Fitting a small helical binder to Streptomyces EspC

The site on EspC, a type VII secreted protein from Streptomyces, posed a problem of mixed chemistry. Its helices presented leucines, valines and alanines among charged and polar side chains, so a binder had to cover a greasy surface while accommodating groups that prefer water. The binder here was a helical miniprotein of 67 residues. All structures and changes in binding were computed, and none was measured.

Target sequence: MNPEHRPDAAPQGRPPGYNAPNPLQDVAASAPATARYLADIQRVVRDTERHLATLADETSVHLRGTHLQGDRFWHAKNRARPVEKALRKVLRDAKNLAADLEAAAYSRHAFDENCANTVKERKEKELEKQRKKNPQQIPPMPAAPPGLHSKPESGYASPVSNIHDLRGRESA

Starting binder: DINPIAAALAAALSVLRAMFDNPDYDPEEAKRELRELKEEVENSPDGSPSVVRLIERFIELVEAMAQ

Predicted complex (target, then binder):
């Protein structure tokens, strides 16, 4: 049959626009974006855990007290058992997933720290190699970098000069 | 720029809550909606087996409640 037809199923509640770029690439490119993406899922998982944990005890009491005509004394308990087991499985899997999402976000942060430390160490080793080859050309370590010699001007006082100069006074 | 995995899981939780709040909610319709949400996560490039399994647990719970 032709694909231009619409299915009569009701998946219409899903968001359209799945023609967007691969969202995993954008998420993977940034540790903060990864953490936000995982936190969105974790929030729903923790909501699931809270809602179903609240209901689990109430559901058990209600189902174990639901007696049908012709029941023996164990029938309501036996009928409740599959629901109680299913609830425990949901709660266990939700707890495990929430923990895994947190660990994944933490692992991505640790990876980014490792990369930053590696880059810093390689730059320090490169400067050390340049000092050994050309000791007079490498800036002395105790020399105040340009940021330090302008510390009173560009240090923490800079918000006063750069932001206030630009707004509402000139060409805003 | 909605997180579609979080949205699918939130929708699945809403199905469960609707069943608890409305005793006339058709369990077969609930299972169908949950299966559609499960498939959406399975077919997503950012889908996770752990999220799929959690939705499968929702379906098992609905089956157990409908016995």
């Amino acid at each position: 049959m032709n694909p231009e037809h619409r299915p009569d199923a009701a998946p219409q509640g899903r968001p359209p626009g799945y023609n967007a770029p691969n969202p995993l690439q954008d998420v993977a490119a940034s540790a903060p974006a990864t953490a936000r993406y995982l936190a969105d899922i974790q929030r729903v998982v923790r909501d699931t855990e809270r809602h179903l944990a609240t209901l689990a005890d109430e559901t058990s009491v209600h189902l174990r007290g639901t007696h049908l005509q012709g029941d023996r004394f164990w029938h309501a308990k036996n009928r409740a058992r599959p629901v109680e087991k299913a609830l425990r499985k949901v709660l266990r899997d939700a707890k495990n997933l929430a923990a895994d999402l947190e660990a994944a976000a933490y692992s991505r942060h640790a990876f980014d720290e490792n990369c930053a430390n590696t880059v810093k160490e390689r730059k320090e080793k490169e400067l050390e190699k340049q000092r050994k080859k050309n000791p007079q050309q490498i800036p002395p370590m105790p020399a105040a970098p340009p940021g330090l010699h302008s510390k009173p001007e560009s240090g923490y006082a800079s918000p006063v000069s750069n932001i206030h100069d630009l707004r509402g006074r000139e060409s805003a | 720029d909605i997180n579609p995995i979080a949205a699918a899981l939130a929708a699945a939780l809403s199905v469960l809550r609707a069943m608890f709040d409305n005793p006339d909610y058709d369990p077969e319709e609930a299972k169908r909606e949950l299966r559609e949400l499960k498939e959406e996560v399975e077919n997503s490039p950012d889908g996770s087996p752990s999220v799929v399994r959690l939705i499968e647990r929702f379906i098992e719970l609905v089956e157990a409640m409908a016995q």

In the starting model, the binder's first helix lay along the target from Tyr37 to Leu55, and its third helix covered mainly the stretch from Pro82 to Ala94. Each candidate carried one swap in the binder and was compared with the best design so far.

The first candidate, E36R, reversed a charge on the binder's second helix, where Glu36 had no steady contact with the target. The prediction was strongly unfavorable. No reliable pose emerged, and the contacts offered no explanation.

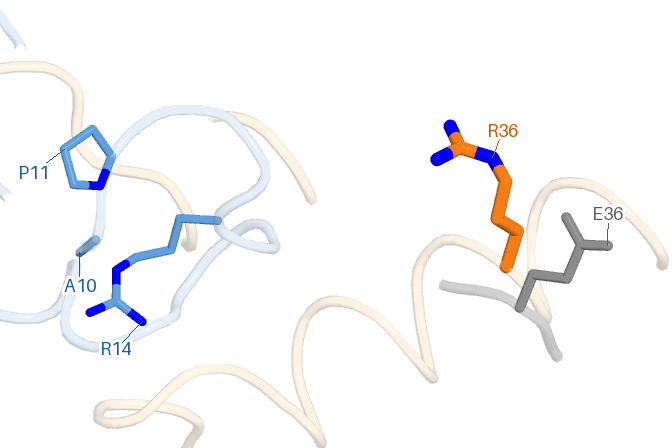
E36R near target Ala10, Pro11 and Arg14, with the old side chain gray, the new one orange and target residues blue, as in all the close-ups. Dashes in these pictures mark polar contacts in a single prediction; the description keeps to bonds found in a majority of the models.

F58R replaced a third-helix phenylalanine that rested against target Thr48 and Val90. After this swap, the binder was predicted to bind far more loosely. The complex could not be modelled with confidence, probably because a charge had displaced an aromatic ring that bridged the target's helices.

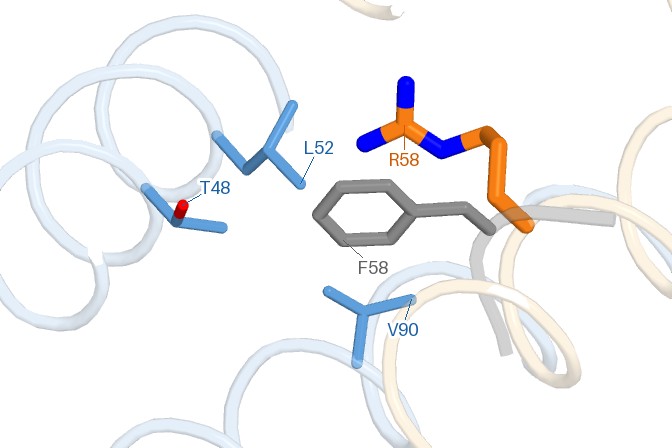
F58R laid onto the earlier design's pose, with target Thr48, Leu52 and Val90.

A64L enlarged an alanine late in the third helix that touched target Pro82 and Val83. When it was introduced, predicted binding was greatly weakened. There was no dependable pose to inspect, but a methyl group already in contact may have left little room for leucine.

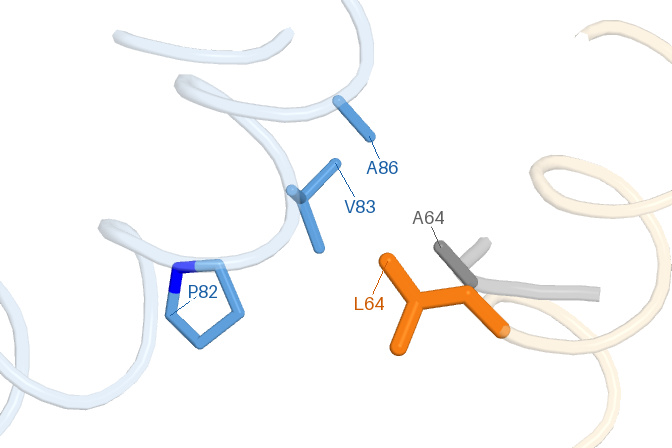
A64L beside target Pro82, Val83 and Ala86.

S50F put an aromatic ring early in the third helix, where Ser50 grazed target Leu97. The computed effect was very unfavorable. The binder found no convincing placement, suggesting that this light contact did not mark a cavity large enough for a ring.

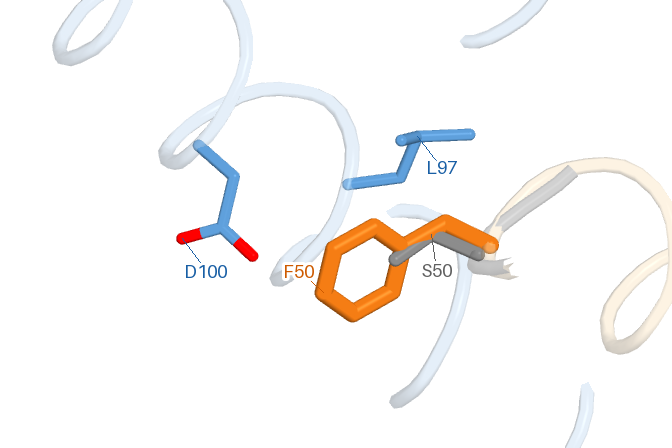
S50F beside target Leu97 and Asp100.

L54V shortened a third-helix leucine that lay against target Asp93 and Ala94. The binder was then expected to hold much more loosely, and its pose became uncertain. Valine has less reach, branches next to the backbone and suits helices less well, any of which could have mattered.

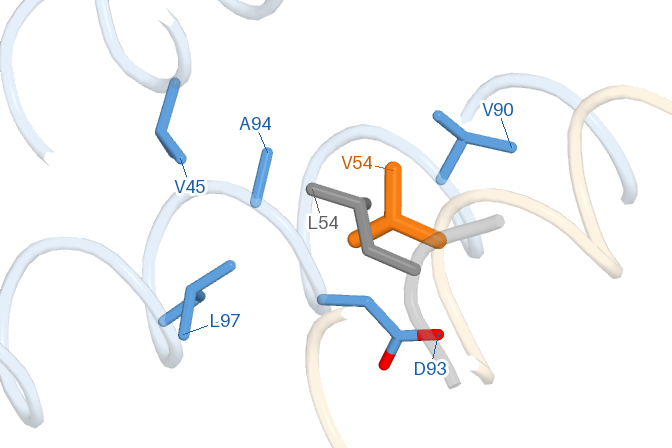
L54V among target Val45, Val90, Asp93, Ala94 and Leu97.

L61Y changed the third-helix leucine that met target Ala86 and Leu87. With tyrosine there, modelled binding was weakened. The ring kept Leu87 and reached Leu55 and Val83, but left Ala86. Elsewhere, binder Leu13 picked up target His51 and binder Phe58 picked up target Leu52, while binder Asn3 gained a hydrogen bond to target Tyr37 and binder Asp46 lost one. The larger side chain may have shifted the binder into a poorer fit.

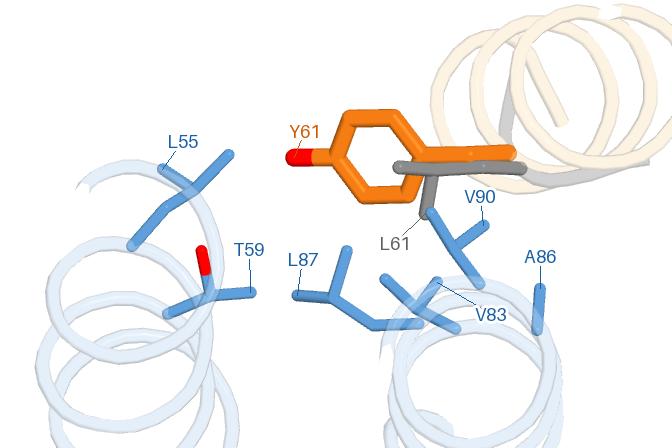
L61Y among target Leu55, Thr59, Val83, Ala86, Leu87 and Val90.

E40A removed a second-helix carboxylate that had no lasting contact with the target. This was predicted to be unfavorable. Alanine made no steady contact either, and binder Asn3 gained a hydrogen bond to target Tyr37, so the contacts did not account for the loss.

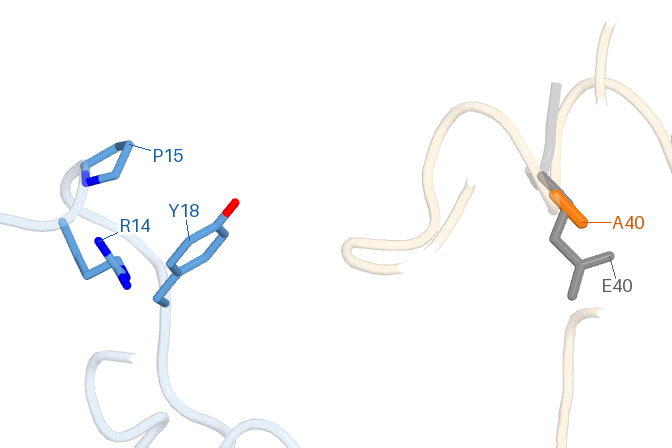
E40A near target Arg14, Pro15 and Tyr18.

L54F returned to the leucine against target Asp93 and Ala94, this time adding bulk. Afterwards, the binder was expected to bind far more loosely, and no trustworthy pose was found. With both a smaller and a larger hydrophobic residue faring badly, the position seemed to depend on leucine's shape.

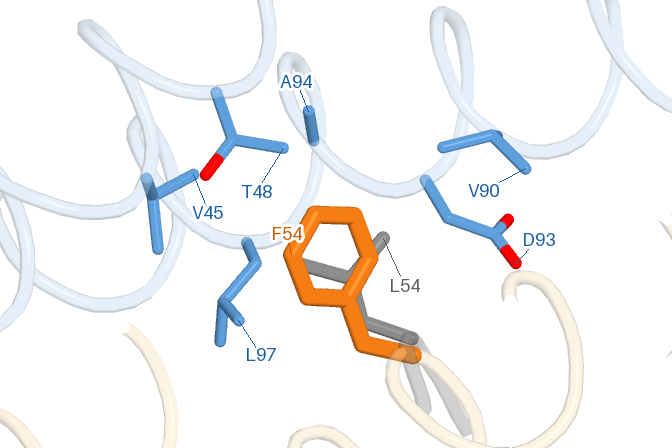
L54F among target Val45, Thr48, Val90, Asp93, Ala94 and Leu97.

Q67I made the binder's last residue hydrophobic, replacing a glutamine with no steady target contact. Its introduction sharply weakened predicted binding. The pose was unresolved, and nothing in the contacts explained such sensitivity at the chain's end.

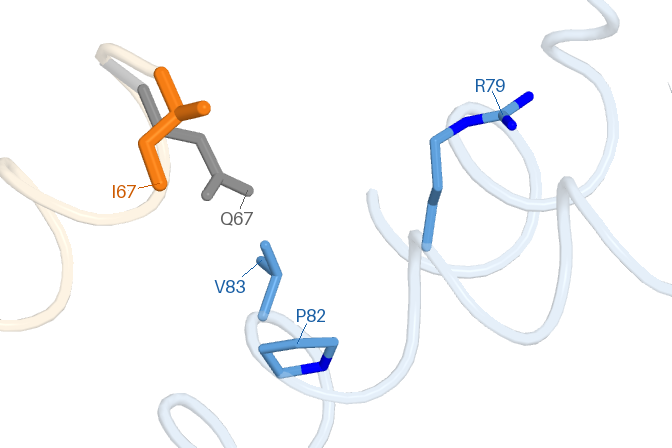
Q67I near target Arg79, Pro82 and Val83.

S50G removed the serine side chain that brushed target Leu97. The prediction was favorable, and this became the best design so far. Gly50 still only skimmed Leu97, but binder Leu9 now also reached target Val45. Taken with the phenylalanine result, this suggested that less bulk at position 50 let the helices settle more snugly onto the target.

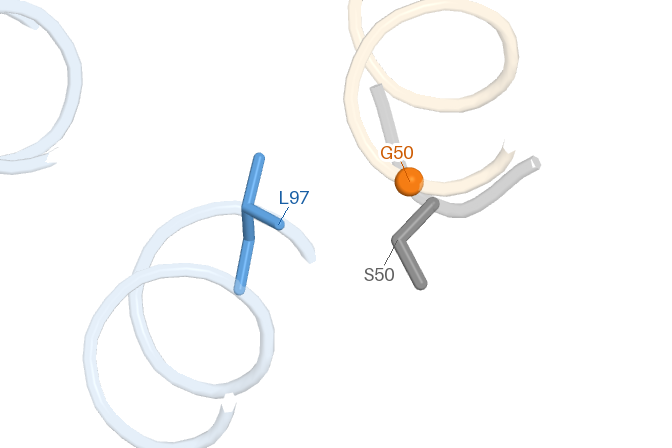
S50G beside target Leu97.

L13H, made on the Gly50 design, changed a first-helix leucine that leaned on target Asp47 and Thr48. After the swap, the binder was predicted to bind tighter, and this became the best design so far, with both swaps carried forward. His13 gave up Asp47 but nestled against target Thr48 and His51, forming hydrogen bonds to both. An imidazole offers a flat packing surface as well as nitrogens that can donate or accept hydrogen bonds, which probably suited this polar patch better than leucine did.

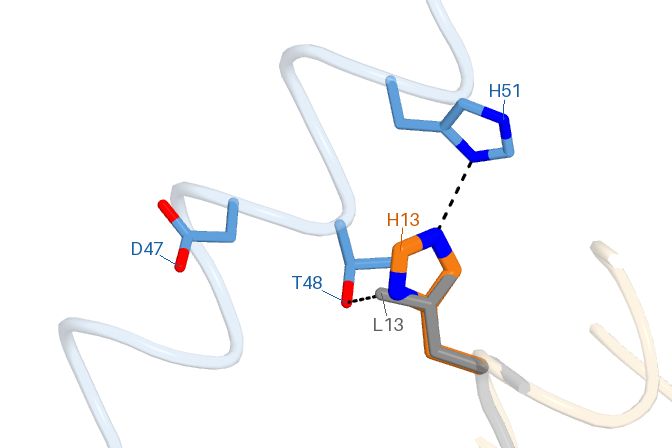
L13H with target Asp47, Thr48 and His51.

D46G removed an aspartate in the loop before the third helix, where it touched target Leu24 and Tyr37 and hydrogen-bonded to the latter. When it was introduced, computed binding was essentially unchanged, and the swap was not kept. Glycine only grazed Leu24, and binder Asn3 also lost a hydrogen bond to Tyr37. These bonds may have been worth little because water could replace them.

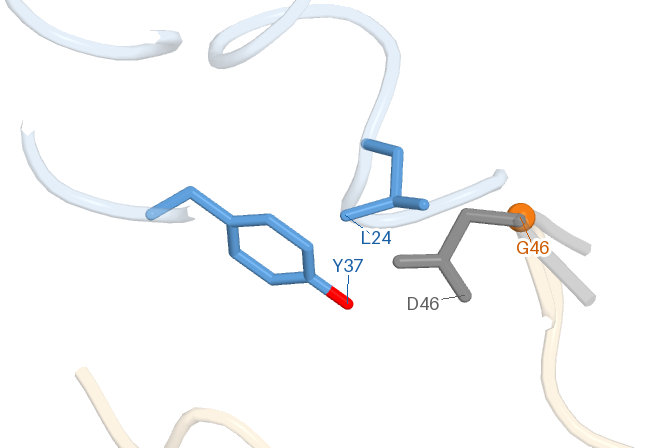
D46G beside target Leu24 and Tyr37.

S48L altered the same loop, at a serine with no steady target contact. It had no clear predicted effect and was not retained. The leucine came just within reach of target Leu38, Ile41 and Leu101, perhaps too glancingly to bury much surface.

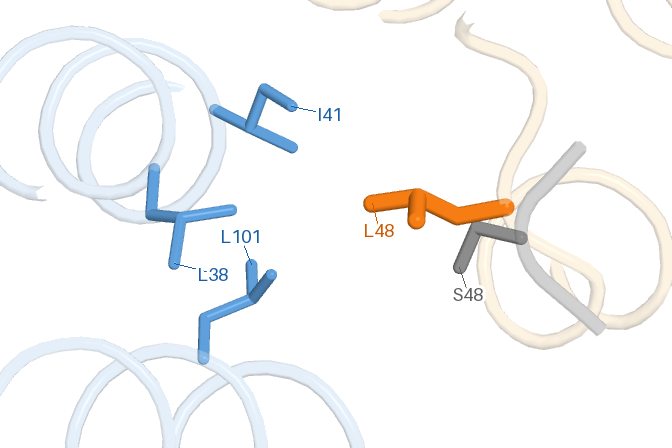
S48L near target Leu38, Ile41 and Leu101.

A6V enlarged a first-helix alanine that sat against target Asp40 and Ile41. The resulting binder was expected to bind more loosely. Valine kept those contacts and added target Val44, but binder Ala10 lost its own contact with Val44, as though the extra bulk had propped the helix away from the surface.

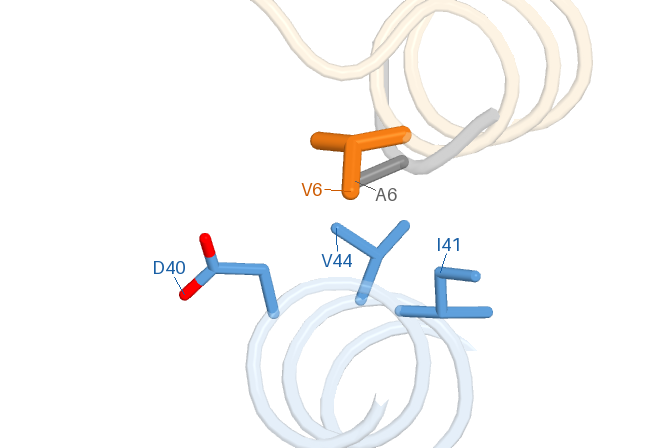
A6V with target Asp40, Ile41 and Val44.

L61I moved the branch point of Leu61, which by now touched target Val90 as well as Ala86 and Leu87. With this isomer in place, predicted binding was weakened. Isoleucine kept the same partners, and binder Leu54 gained contact with Val90, so the contacts alone did not explain it. As with tyrosine, the fit may have been poorer than leucine's.

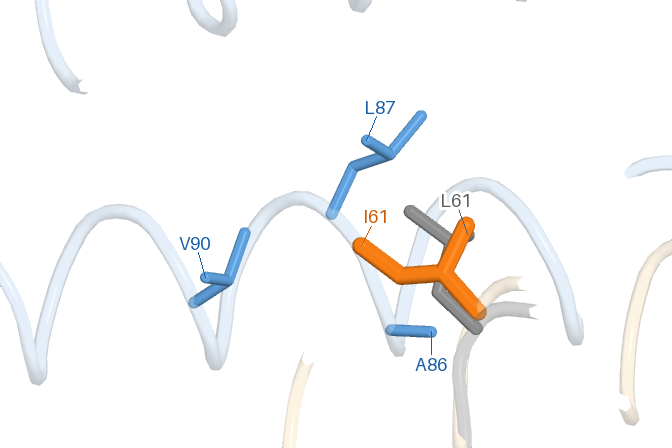
L61I with target Ala86, Leu87 and Val90, the old binder laid onto the new pose.

L9E put a carboxylate on the first helix, where Leu9 covered target Val44 and Val45. The computed result was strongly unfavorable. No credible pose remained, most likely because valines cannot compensate a charge for losing its water.

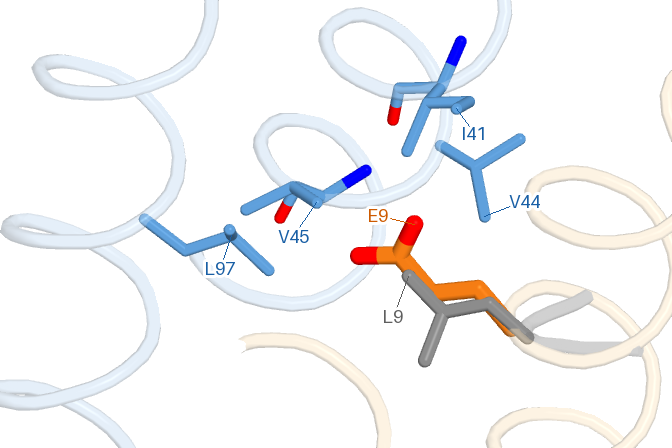
L9E laid onto the earlier design's pose, with target Ile41, Val44, Val45 and Leu97.

L61Q placed an amide where Leu61 met target Ala86, Leu87 and Val90. After this swap, the binder was predicted to bind far more loosely, and it could not be placed reliably. Those nonpolar side chains offered an amide no hydrogen bonds, so the three swaps at this position together suggested a need for both leucine's greasiness and its shape.

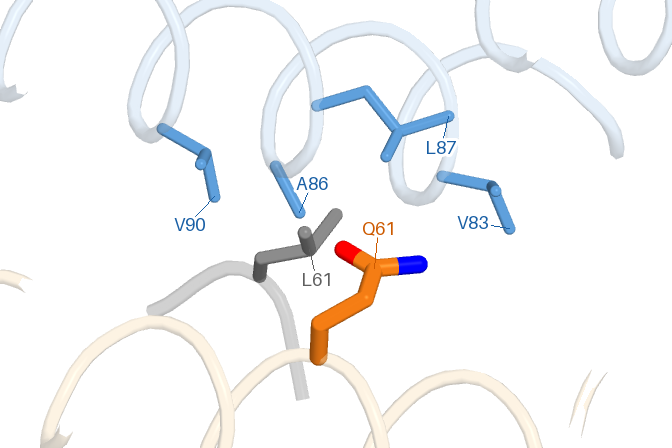
L61Q among target Val83, Ala86, Leu87 and Val90.

A10Y enlarged the first-helix alanine that rested on target Val44. Its introduction left modelled binding much as before, and it was not kept. Tyrosine made only faint contact with Val44, so the ring probably pointed away from the interface.

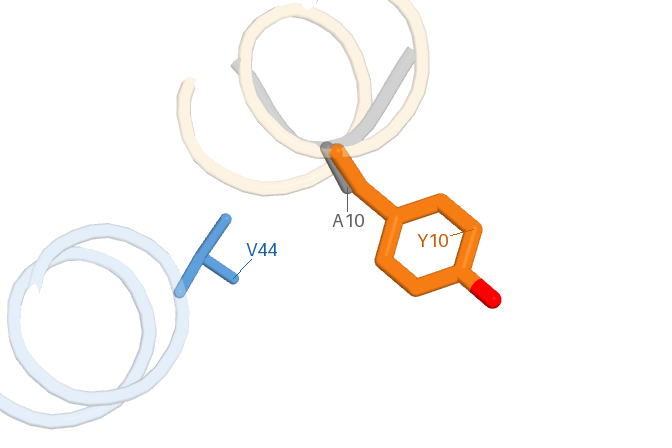
A10Y beside target Val44.

The best design overall carried just S50G and L13H. It ranked far above the start in predicted binding, and its interface was modelled with confidence.

Final binder: DINPIAAALAAAHSVLRAMFDNPDYDPEEAKRELRELKEEVENSPDGSPGVVRLIERFIELVEAMAQ

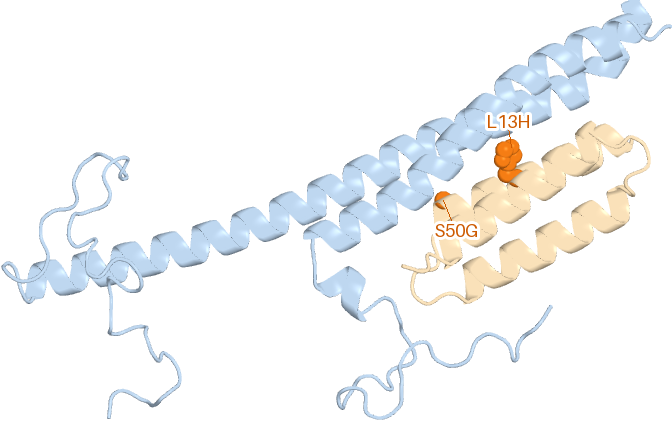
The whole final complex, with the target pale blue, the binder pale orange and the side chains that differ from the start as orange spheres.

For this target, the predictions favored a closely fitted hydrophobic core in the binder: Leu9 over target Val44 and Val45, Leu54 against Asp93 and Ala94, Phe58 between Thr48 and Val90, and Leu61 on Ala86, Leu87 and Val90. They favored small residues around that core, with alanine at binder positions 6 and 64 and glycine at 50, and a hydrogen-bonding histidine at 13 facing target Thr48 and His51. Binder positions 10, 46 and 48 tolerated the swaps tried without gain, while the salt bridge from binder Arg57 to target Asp93 was present in the final model but untested.

The predictions argued against charged or polar groups in the core, reshaping the leucines at 54 and 61, and adding bulk at the small positions. They also favored leaving binder Glu36, Glu40 and Gln67 alone, since a lack of steady target contact did not make a residue safe to change.